# Designing a nanobody against an ArnR1-like protein

The target is an ArnR1-like winged helix-turn-helix domain-containing protein from Methanobrevibacter.

Target sequence: MKAVSYIKRSNNRYVLVMNMNGKFKMPSEIASEMDLRINQISAVLSDLKKEDIVTCINEEEKVGRLYKLTDKGLEAYKVIKTNEEIQ

Starting nanobody, numbered sequentially like the target: QVQLQESGGGLVQAGGSLRLSCAGSGRTGPMEIVAWFRQAPGKEREFVSSINMAGNILVYRDSVKGRFTIARDNAANAVYLQMNSLKPEDTAVYYCAADFADLPGIYWGQGTQVTVSS

Folding the sequences together gives this model.
Amino acid sequence: MKAVSYIKRSNNRYVLVMNMNGKFKMPSEIASEMDLRINQISAVLSDLKKEDIVTCINEEEKVGRLYKLTDKGLEAYKVIKTNEEIQ
Amino acid sequence: QVQLQESGGGLVQAGGSLRLSCAGSGRTGPMEIVAWFRQAPGKEREFVSSINMAGNILVYRDSVKGRFTIARDNAANAVYLQMNSLKPEDTAVYYCAADFADLPGIYWGQGTQVTVSS
């Protein structure tokens, strides 16, 4: 549950995780979806990565980097989504 | 129930070729991003290659560049990994993973064995 609280405490972390919807995302896609600059998205992804909520599956690449939720992140996402749907 | 199905694995001598396929079982919607991973015994699963929905962003791990080619056939709702000039270090179980336009989440296949002998 630390991950759930960490995600929900920041609007940018929350929106990013929920918009990923458990899928693969490139930083440029996320930036467009959230109407934020790429460096802002990189900062949010970095924060989530430090907490083991997201991971980059091809870190050595400079173009086409893909992010996904870790097992920890996916569990937190499902908890958040389920709680919101029970209403 | 949505599942991905890999096929095309097998035993091949070094220098040989194999073509892996990835298709959705029980799916009518298109795959969007598709990625191939591989896992050798006792090692962590590693990224091999990926292709986006438009087919214009192709990514390869450095060790397979020039030998492997990823391609998609949207009419067949399938993705292929052509593996040429195979080396013993390419021996692994190969997995595809994909997301779908109309579903949340990432879906994984059960894997196909590729074995490259000297």

All structures and outcomes here are computed rather than measured, so real binding may differ.

## 1. Nanobody Gly55, in CDR2

Problem: Does changing glycine 55 to arginine weaken or strengthen predicted binding?

Solution: It strengthens it. Glycine makes no consistent contact, whereas arginine lies against the target's Met26 and forms a salt bridge with its Glu29. A long, positive side chain seems to suit this pairing of greasy and acidic neighbors. This variant becomes the baseline.

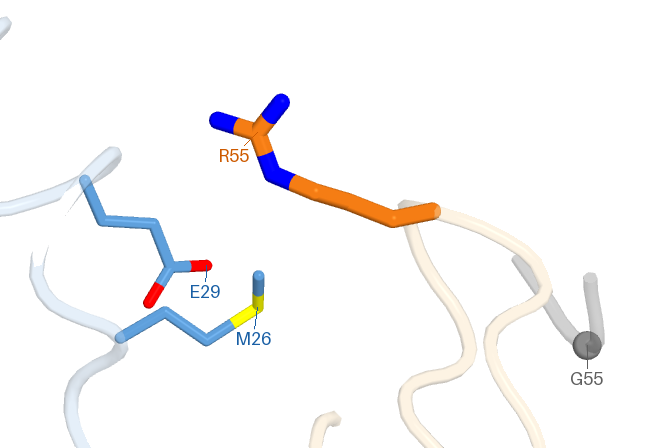
Glycine 55 to arginine near target Met26 and Glu29, with the old binder overlaid on the new pose (old side chain gray, new orange, target residues blue). Throughout, dashed lines are the polar contacts of just the one model drawn; a bond that most other predictions lack is treated as absent in the text.

## 2. Nanobody Gly105, in CDR3

Problem: Does changing glycine 105 to leucine make a better or worse binder in the model?

Solution: A better one. Leucine keeps the backbone hydrogen bond with target Asn21 and adds contact with target Lys78, probably along its hydrocarbon stem. The nanobody's Arg61 also gains a salt bridge to target Glu60, and its Leu103 backbone bonds to target Lys23. Leu105 joins Arg55 in the baseline.

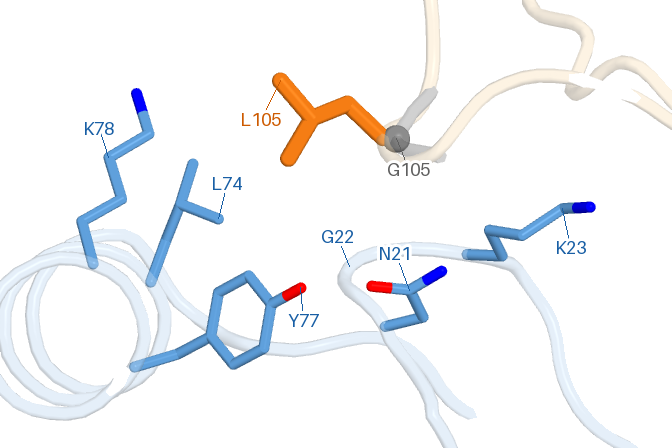
Glycine 105 to leucine, with target Asn21, Tyr77 and Lys78.

## 3. Nanobody Leu105, in CDR3

Problem: Does changing leucine 105 to glutamine give better predicted affinity than the baseline?

Solution: No, poorer affinity. Glutamine only grazes target residues 21 to 23, giving up the Asn21 bond and Lys78 contact, and nanobody Leu103 loses its bond to Lys23. A polar side chain may seat this loop less well, so leucine stays.

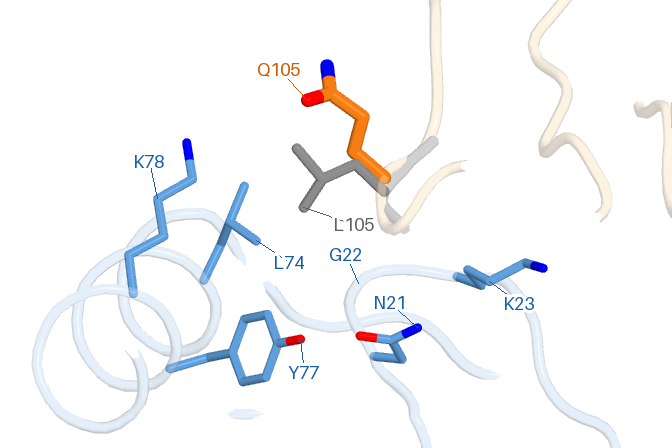
Leucine 105 to glutamine, with target Asn21, Lys23 and Lys78.

## 4. Nanobody Ala97, in CDR3

Problem: What is changing alanine 97 to isoleucine expected to do to binding?

Solution: It weakens binding. Both residues touch target Phe24, so the added bulk finds no new partner, while nanobody Arg61 loses its salt bridge. Space here may be limited, and alanine stays.

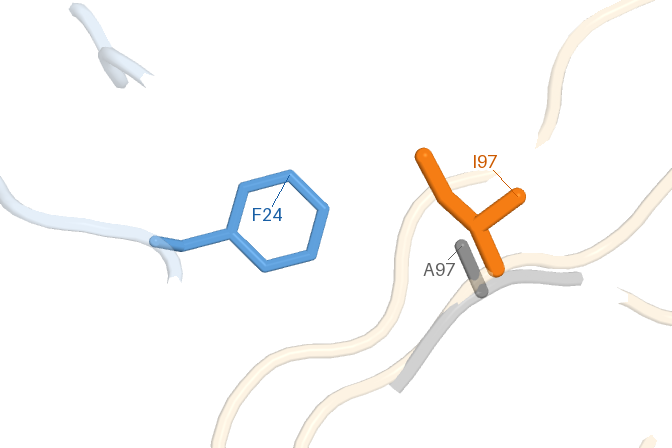
Alanine 97 to isoleucine, beside target Phe24.

## 5. Nanobody Ala35, in CDR1

Problem: Is the alanine 35 to asparagine variant predicted to bind more strongly or weakly than the baseline?

Solution: Much more weakly. Asparagine presses against target Phe24 and Ile57, which alanine only brushes, and nanobody Leu105 loses contact with Lys78. A larger, polar group probably fits poorly against this hydrophobic patch. Alanine remains.

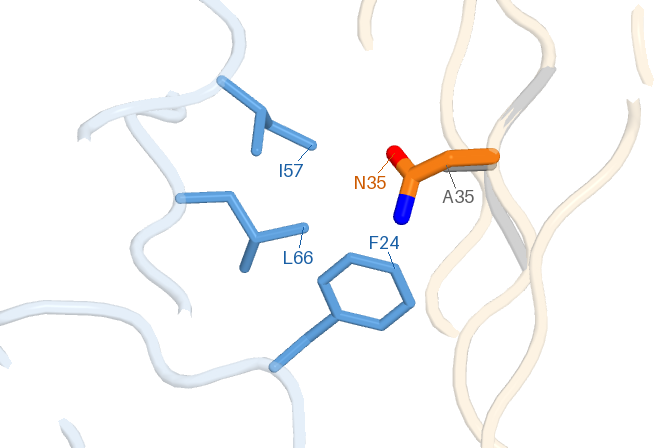
Alanine 35 to asparagine, with target Phe24, Ile57 and Leu66.

## 6. Nanobody Leu103, in CDR3

Problem: Is predicted binding improved by changing leucine 103 to valine?

Solution: It appears not; binding worsens sharply. The backbone hydrogen bond to target Lys23 disappears, as does nanobody Arg61's salt bridge. Valine branches close to the backbone and may bend the loop differently. Leucine is kept.

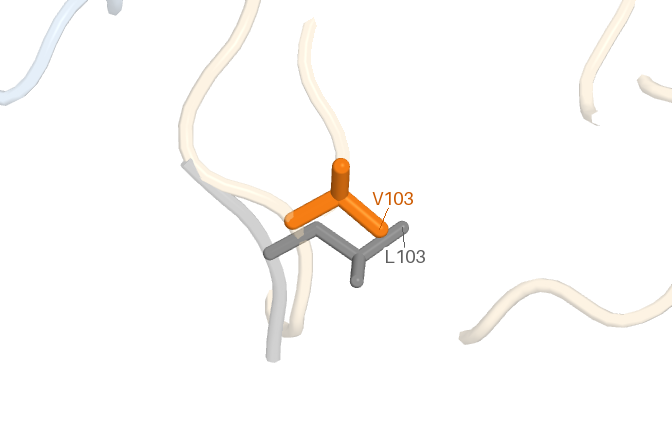
Leucine 103 to valine, with no target residue near enough to draw.

## 7. Nanobody Arg55, in CDR2

Problem: Does changing arginine 55 to lysine weaken or strengthen modelled binding?

Solution: Neither; it's steady. Lysine still lies against target Met26 and Glu29 but forms no salt bridge, and the nanobody's Arg61 bridge and Leu105 contact with Lys78 also lapse. None of these seems essential, but without a gain, arginine stays.

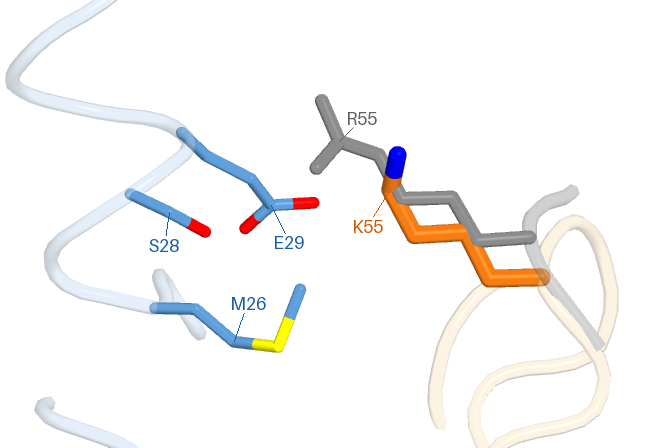
Arginine 55 to lysine, with target Met26, Ser28 and Glu29.

## 8. Nanobody Ala35, in CDR1

Problem: Would changing alanine 35 to tyrosine make a better or worse predicted binder?

Solution: A far worse one, which the model cannot place reliably. Alanine sits just at the edge of target Phe24 and Ile57, and as with asparagine, a bigger side chain probably crowds them. The baseline stands.

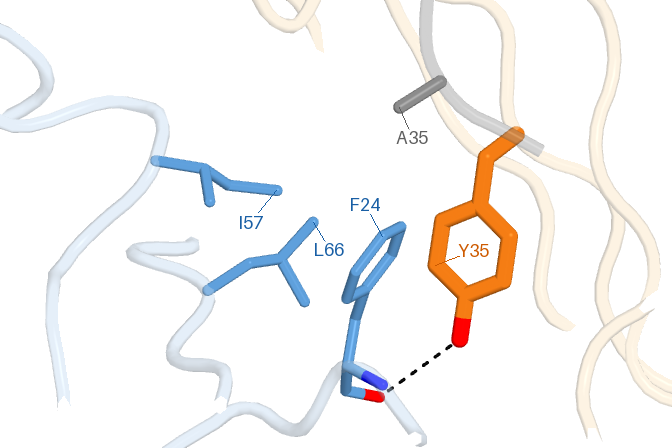
Alanine 35 to tyrosine, with target Phe24, Ile57 and Leu66.

## 9. Nanobody Ile106, in CDR3

Problem: Does changing isoleucine 106 to phenylalanine raise the expected affinity above the baseline's?

Solution: No, it is much poorer. The ring keeps isoleucine's backbone bond with target Gly22 and its contacts with Lys23, Phe24 and Lys68, and now touches Gly22 too. But nanobody Leu105 loses both Asn21 and Lys78, suggesting a displaced loop. Nanobody Arg55 also loses its salt bridge, though Lys65 gains one with target Glu61. Isoleucine stays.

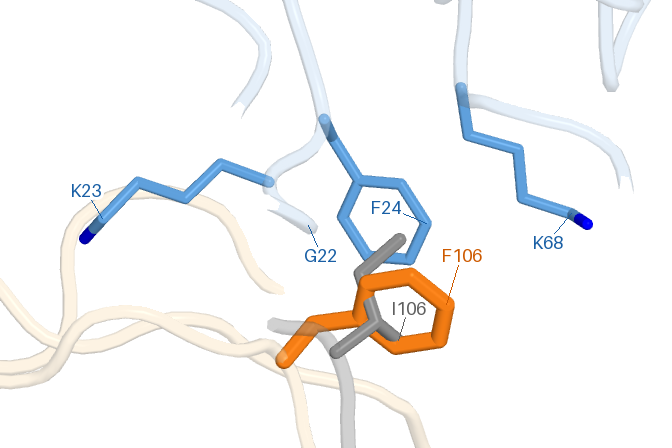
Isoleucine 106 to phenylalanine, among target Gly22, Lys23, Phe24 and Lys68.

## 10. Nanobody Val59, in CDR2

Problem: What does changing valine 59 to isoleucine do to computed binding?

Solution: Nothing notable; binding holds steady. Either residue rests against target Gly64, so the extra carbon seems tolerated but idle. Valine is retained.

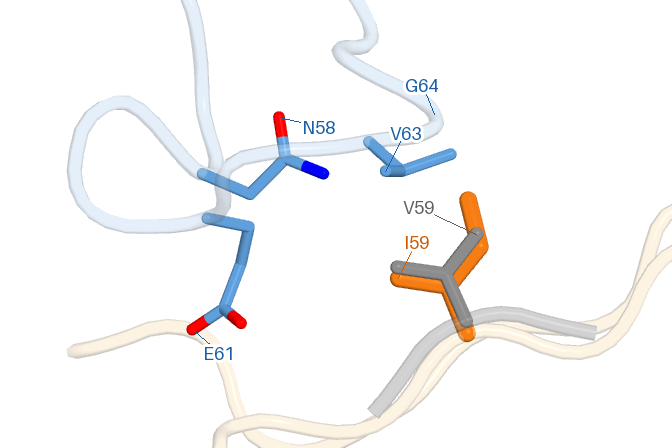
Valine 59 to isoleucine, near target Glu61, Val63 and Gly64.

## 11. Nanobody Asp99, in CDR3

Problem: Is the aspartate 99 to methionine variant a stronger or weaker binder in the model?

Solution: Far weaker, with no dependable binding arrangement. Aspartate touches target Lys23 and hydrogen bonds to the Phe24 backbone, a role the longer, nonpolar methionine is poorly equipped for. The substitution is dropped.

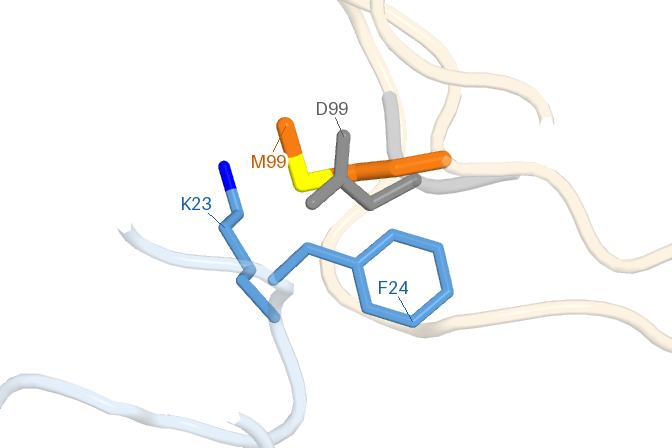
Aspartate 99 to methionine, beside target Lys23 and Phe24.

## 12. Nanobody Ile106, in CDR3

Problem: Does changing isoleucine 106 to methionine improve this binder's predicted grip?

Solution: It appears not; binding is much worse and the docking uncertain. With phenylalanine also faring badly, isoleucine's compact, branched shape seems to matter against target Lys23, Phe24 and Lys68, beyond simply being hydrophobic. It stays.

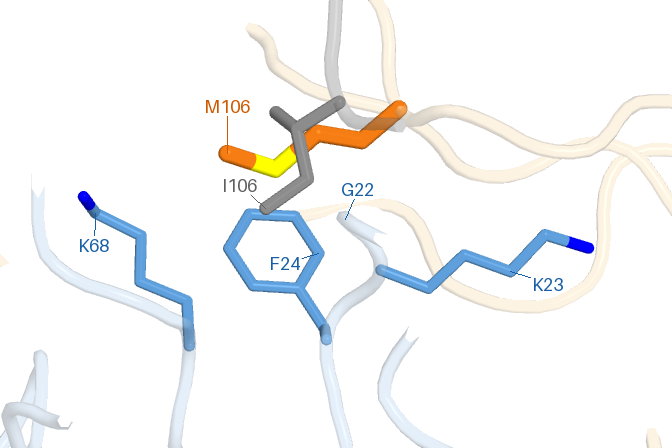
Isoleucine 106 to methionine, among target Gly22, Lys23, Phe24 and Lys68.

## 13. Nanobody Phe100, in CDR3

Problem: Is changing phenylalanine 100 to alanine expected to weaken or strengthen binding?

Solution: It weakens it greatly, although the backbone bond to target Lys23 survives. Nanobody Val59 and Leu105 lose their contacts with Gly64 and Lys78, while its Lys65 gains a bridge to Glu61. These shifts hardly explain so large a drop; perhaps the ring supports CDR3's own shape. Phenylalanine remains.

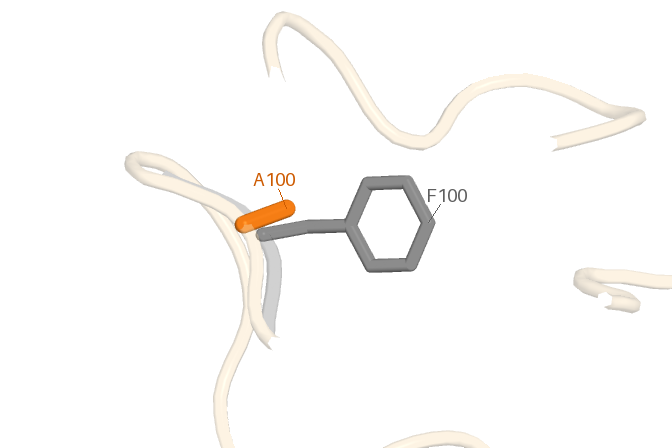
Phenylalanine 100 to alanine, with no target residue within drawing range.

## 14. Nanobody Pro104, in CDR3

Problem: Does changing proline 104 to phenylalanine yield a better or worse modelled binder?

Solution: A much worse one. Proline only skims the target, whereas phenylalanine leans on its Asn21. However, nanobody Leu105 loses Asn21 and Lys78, and the Arg61 bridge goes. Proline's rigidity may hold the loop in position, and it is kept.

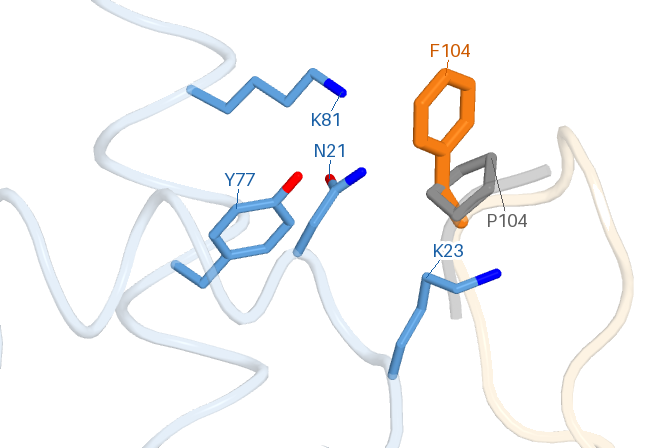
Proline 104 to phenylalanine, with target Asn21, Lys23, Tyr77 and Lys81.

## 15. Nanobody Asp99, in CDR3

Problem: Does changing aspartate 99 to tryptophan give better computed affinity than the baseline?

Solution: No, far poorer, and the model settles on no trustworthy complex. The bulky ring probably cannot fit where aspartate reaches the target's Phe24 backbone. The baseline is unchanged.

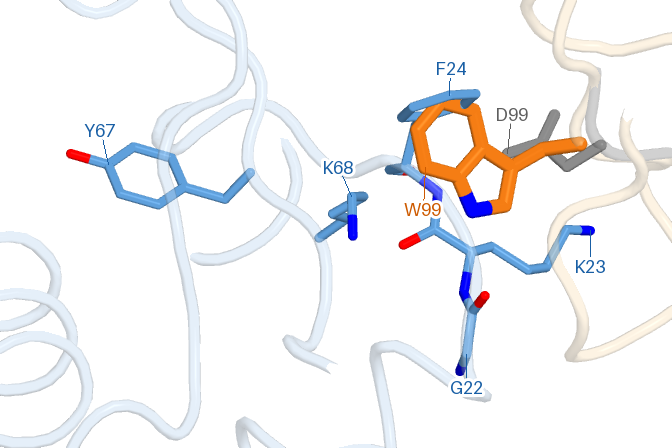
Aspartate 99 to tryptophan, overlaid on the earlier design's pose near target Lys23, Phe24 and Lys68.

## 16. Nanobody Ala97, in CDR3

Problem: What does changing alanine 97 to lysine do to predicted binding?

Solution: It weakens binding severely, leaving the nanobody's placement in doubt. Alanine sits against target Phe24, where lysine would likely bury a charge near the target's own Lys68. As with isoleucine, size may also count against it. Alanine stays.

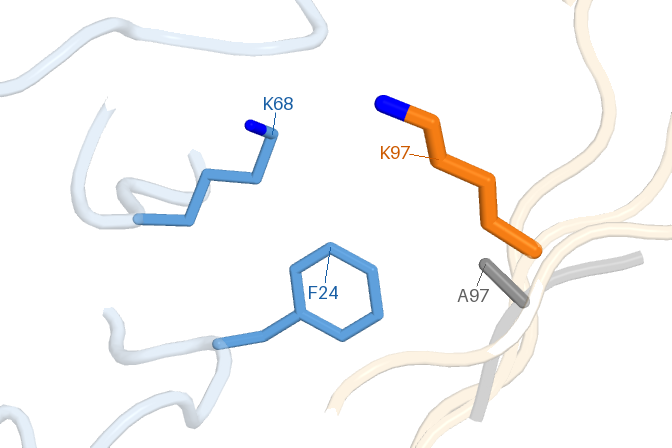
Alanine 97 to lysine, with target Phe24 and Lys68.

## 17. Nanobody Asp99, in CDR3

Problem: Is the aspartate 99 to asparagine variant expected to be stronger or weaker than the baseline?

Solution: Stronger. Asparagine keeps the contact with target Lys23 and the bond to the Phe24 backbone, and now nestles against Phe24 as well. Nanobody Ala35 and Phe37 also close in on Phe24, and Asn52 meets target Met26. A neutral group of the same size may be easier to bury here. The gain comes despite losing the Arg55 and Arg61 salt bridges and Leu105's contact with Lys78. Asn99 enters the baseline.

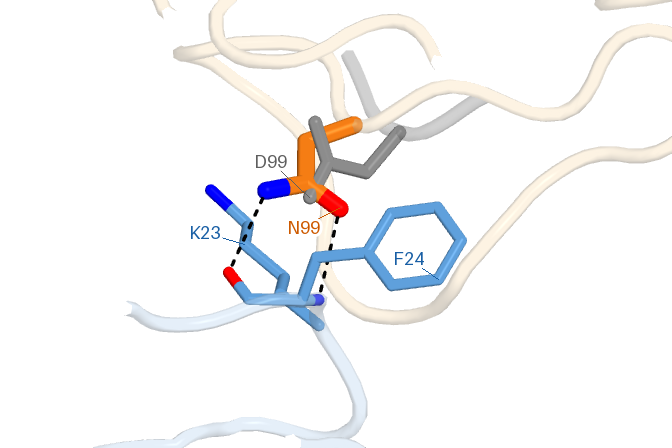
Aspartate 99 to asparagine, beside target Lys23 and Phe24.

## 18. Nanobody Phe100, in CDR3

Problem: Is modelled binding improved by changing phenylalanine 100 to tyrosine?

Solution: It appears not; little changes. The backbone bond to target Lys23 persists, though nanobody Asn52 slips off Met26. Given the alanine result, a ring seems useful here and the hydroxyl optional. Phenylalanine stays.

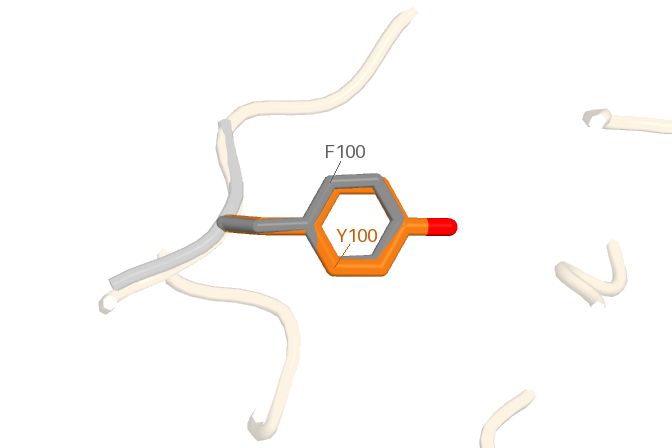
Phenylalanine 100 to tyrosine, with no target residue close enough to show.

## The final design

The best design carries three substitutions: glycine 55 to arginine, glycine 105 to leucine and aspartate 99 to asparagine. It is predicted to bind far better than the start, with a confidently modelled interface.

Final sequence: QVQLQESGGGLVQAGGSLRLSCAGSGRTGPMEIVAWFRQAPGKEREFVSSINMARNILVYRDSVKGRFTIARDNAANAVYLQMNSLKPEDTAVYYCAANFADLPLIYWGQGTQVTVSS

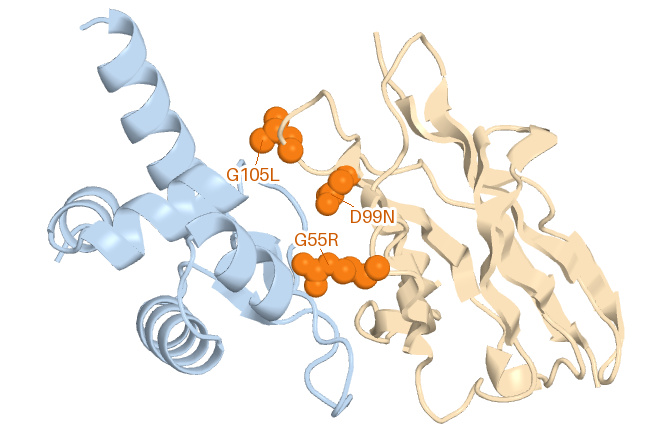
The final complex, with the target pale blue, the nanobody pale orange and the substituted side chains as orange spheres.

## What this target wants

The predictions favor a close fit around the target's loop from Asn21 to Phe24. Nanobody residues 100, 103, 105 and 106 hold it through backbone hydrogen bonds, while Ile33, Ala35, Phe37, Ala97, Asn99 and Ile106 surround Phe24. Framework residues Phe37 and Phe47 cover target Ile57.

On the nanobody, the model prefers alanine at 35 and 97, a small polar residue at 99 (ideally asparagine), an aromatic ring at 100, proline at 104, leucine at 103 and 105, and isoleucine at 106. Position 55 suits arginine or lysine near target Glu29, and 59 accepts valine or isoleucine.

The predictions argue against crowding Phe24, burying charge beside it or disturbing the shape of CDR3. Outlying salt bridges come and go, and appear to matter less than that central fit.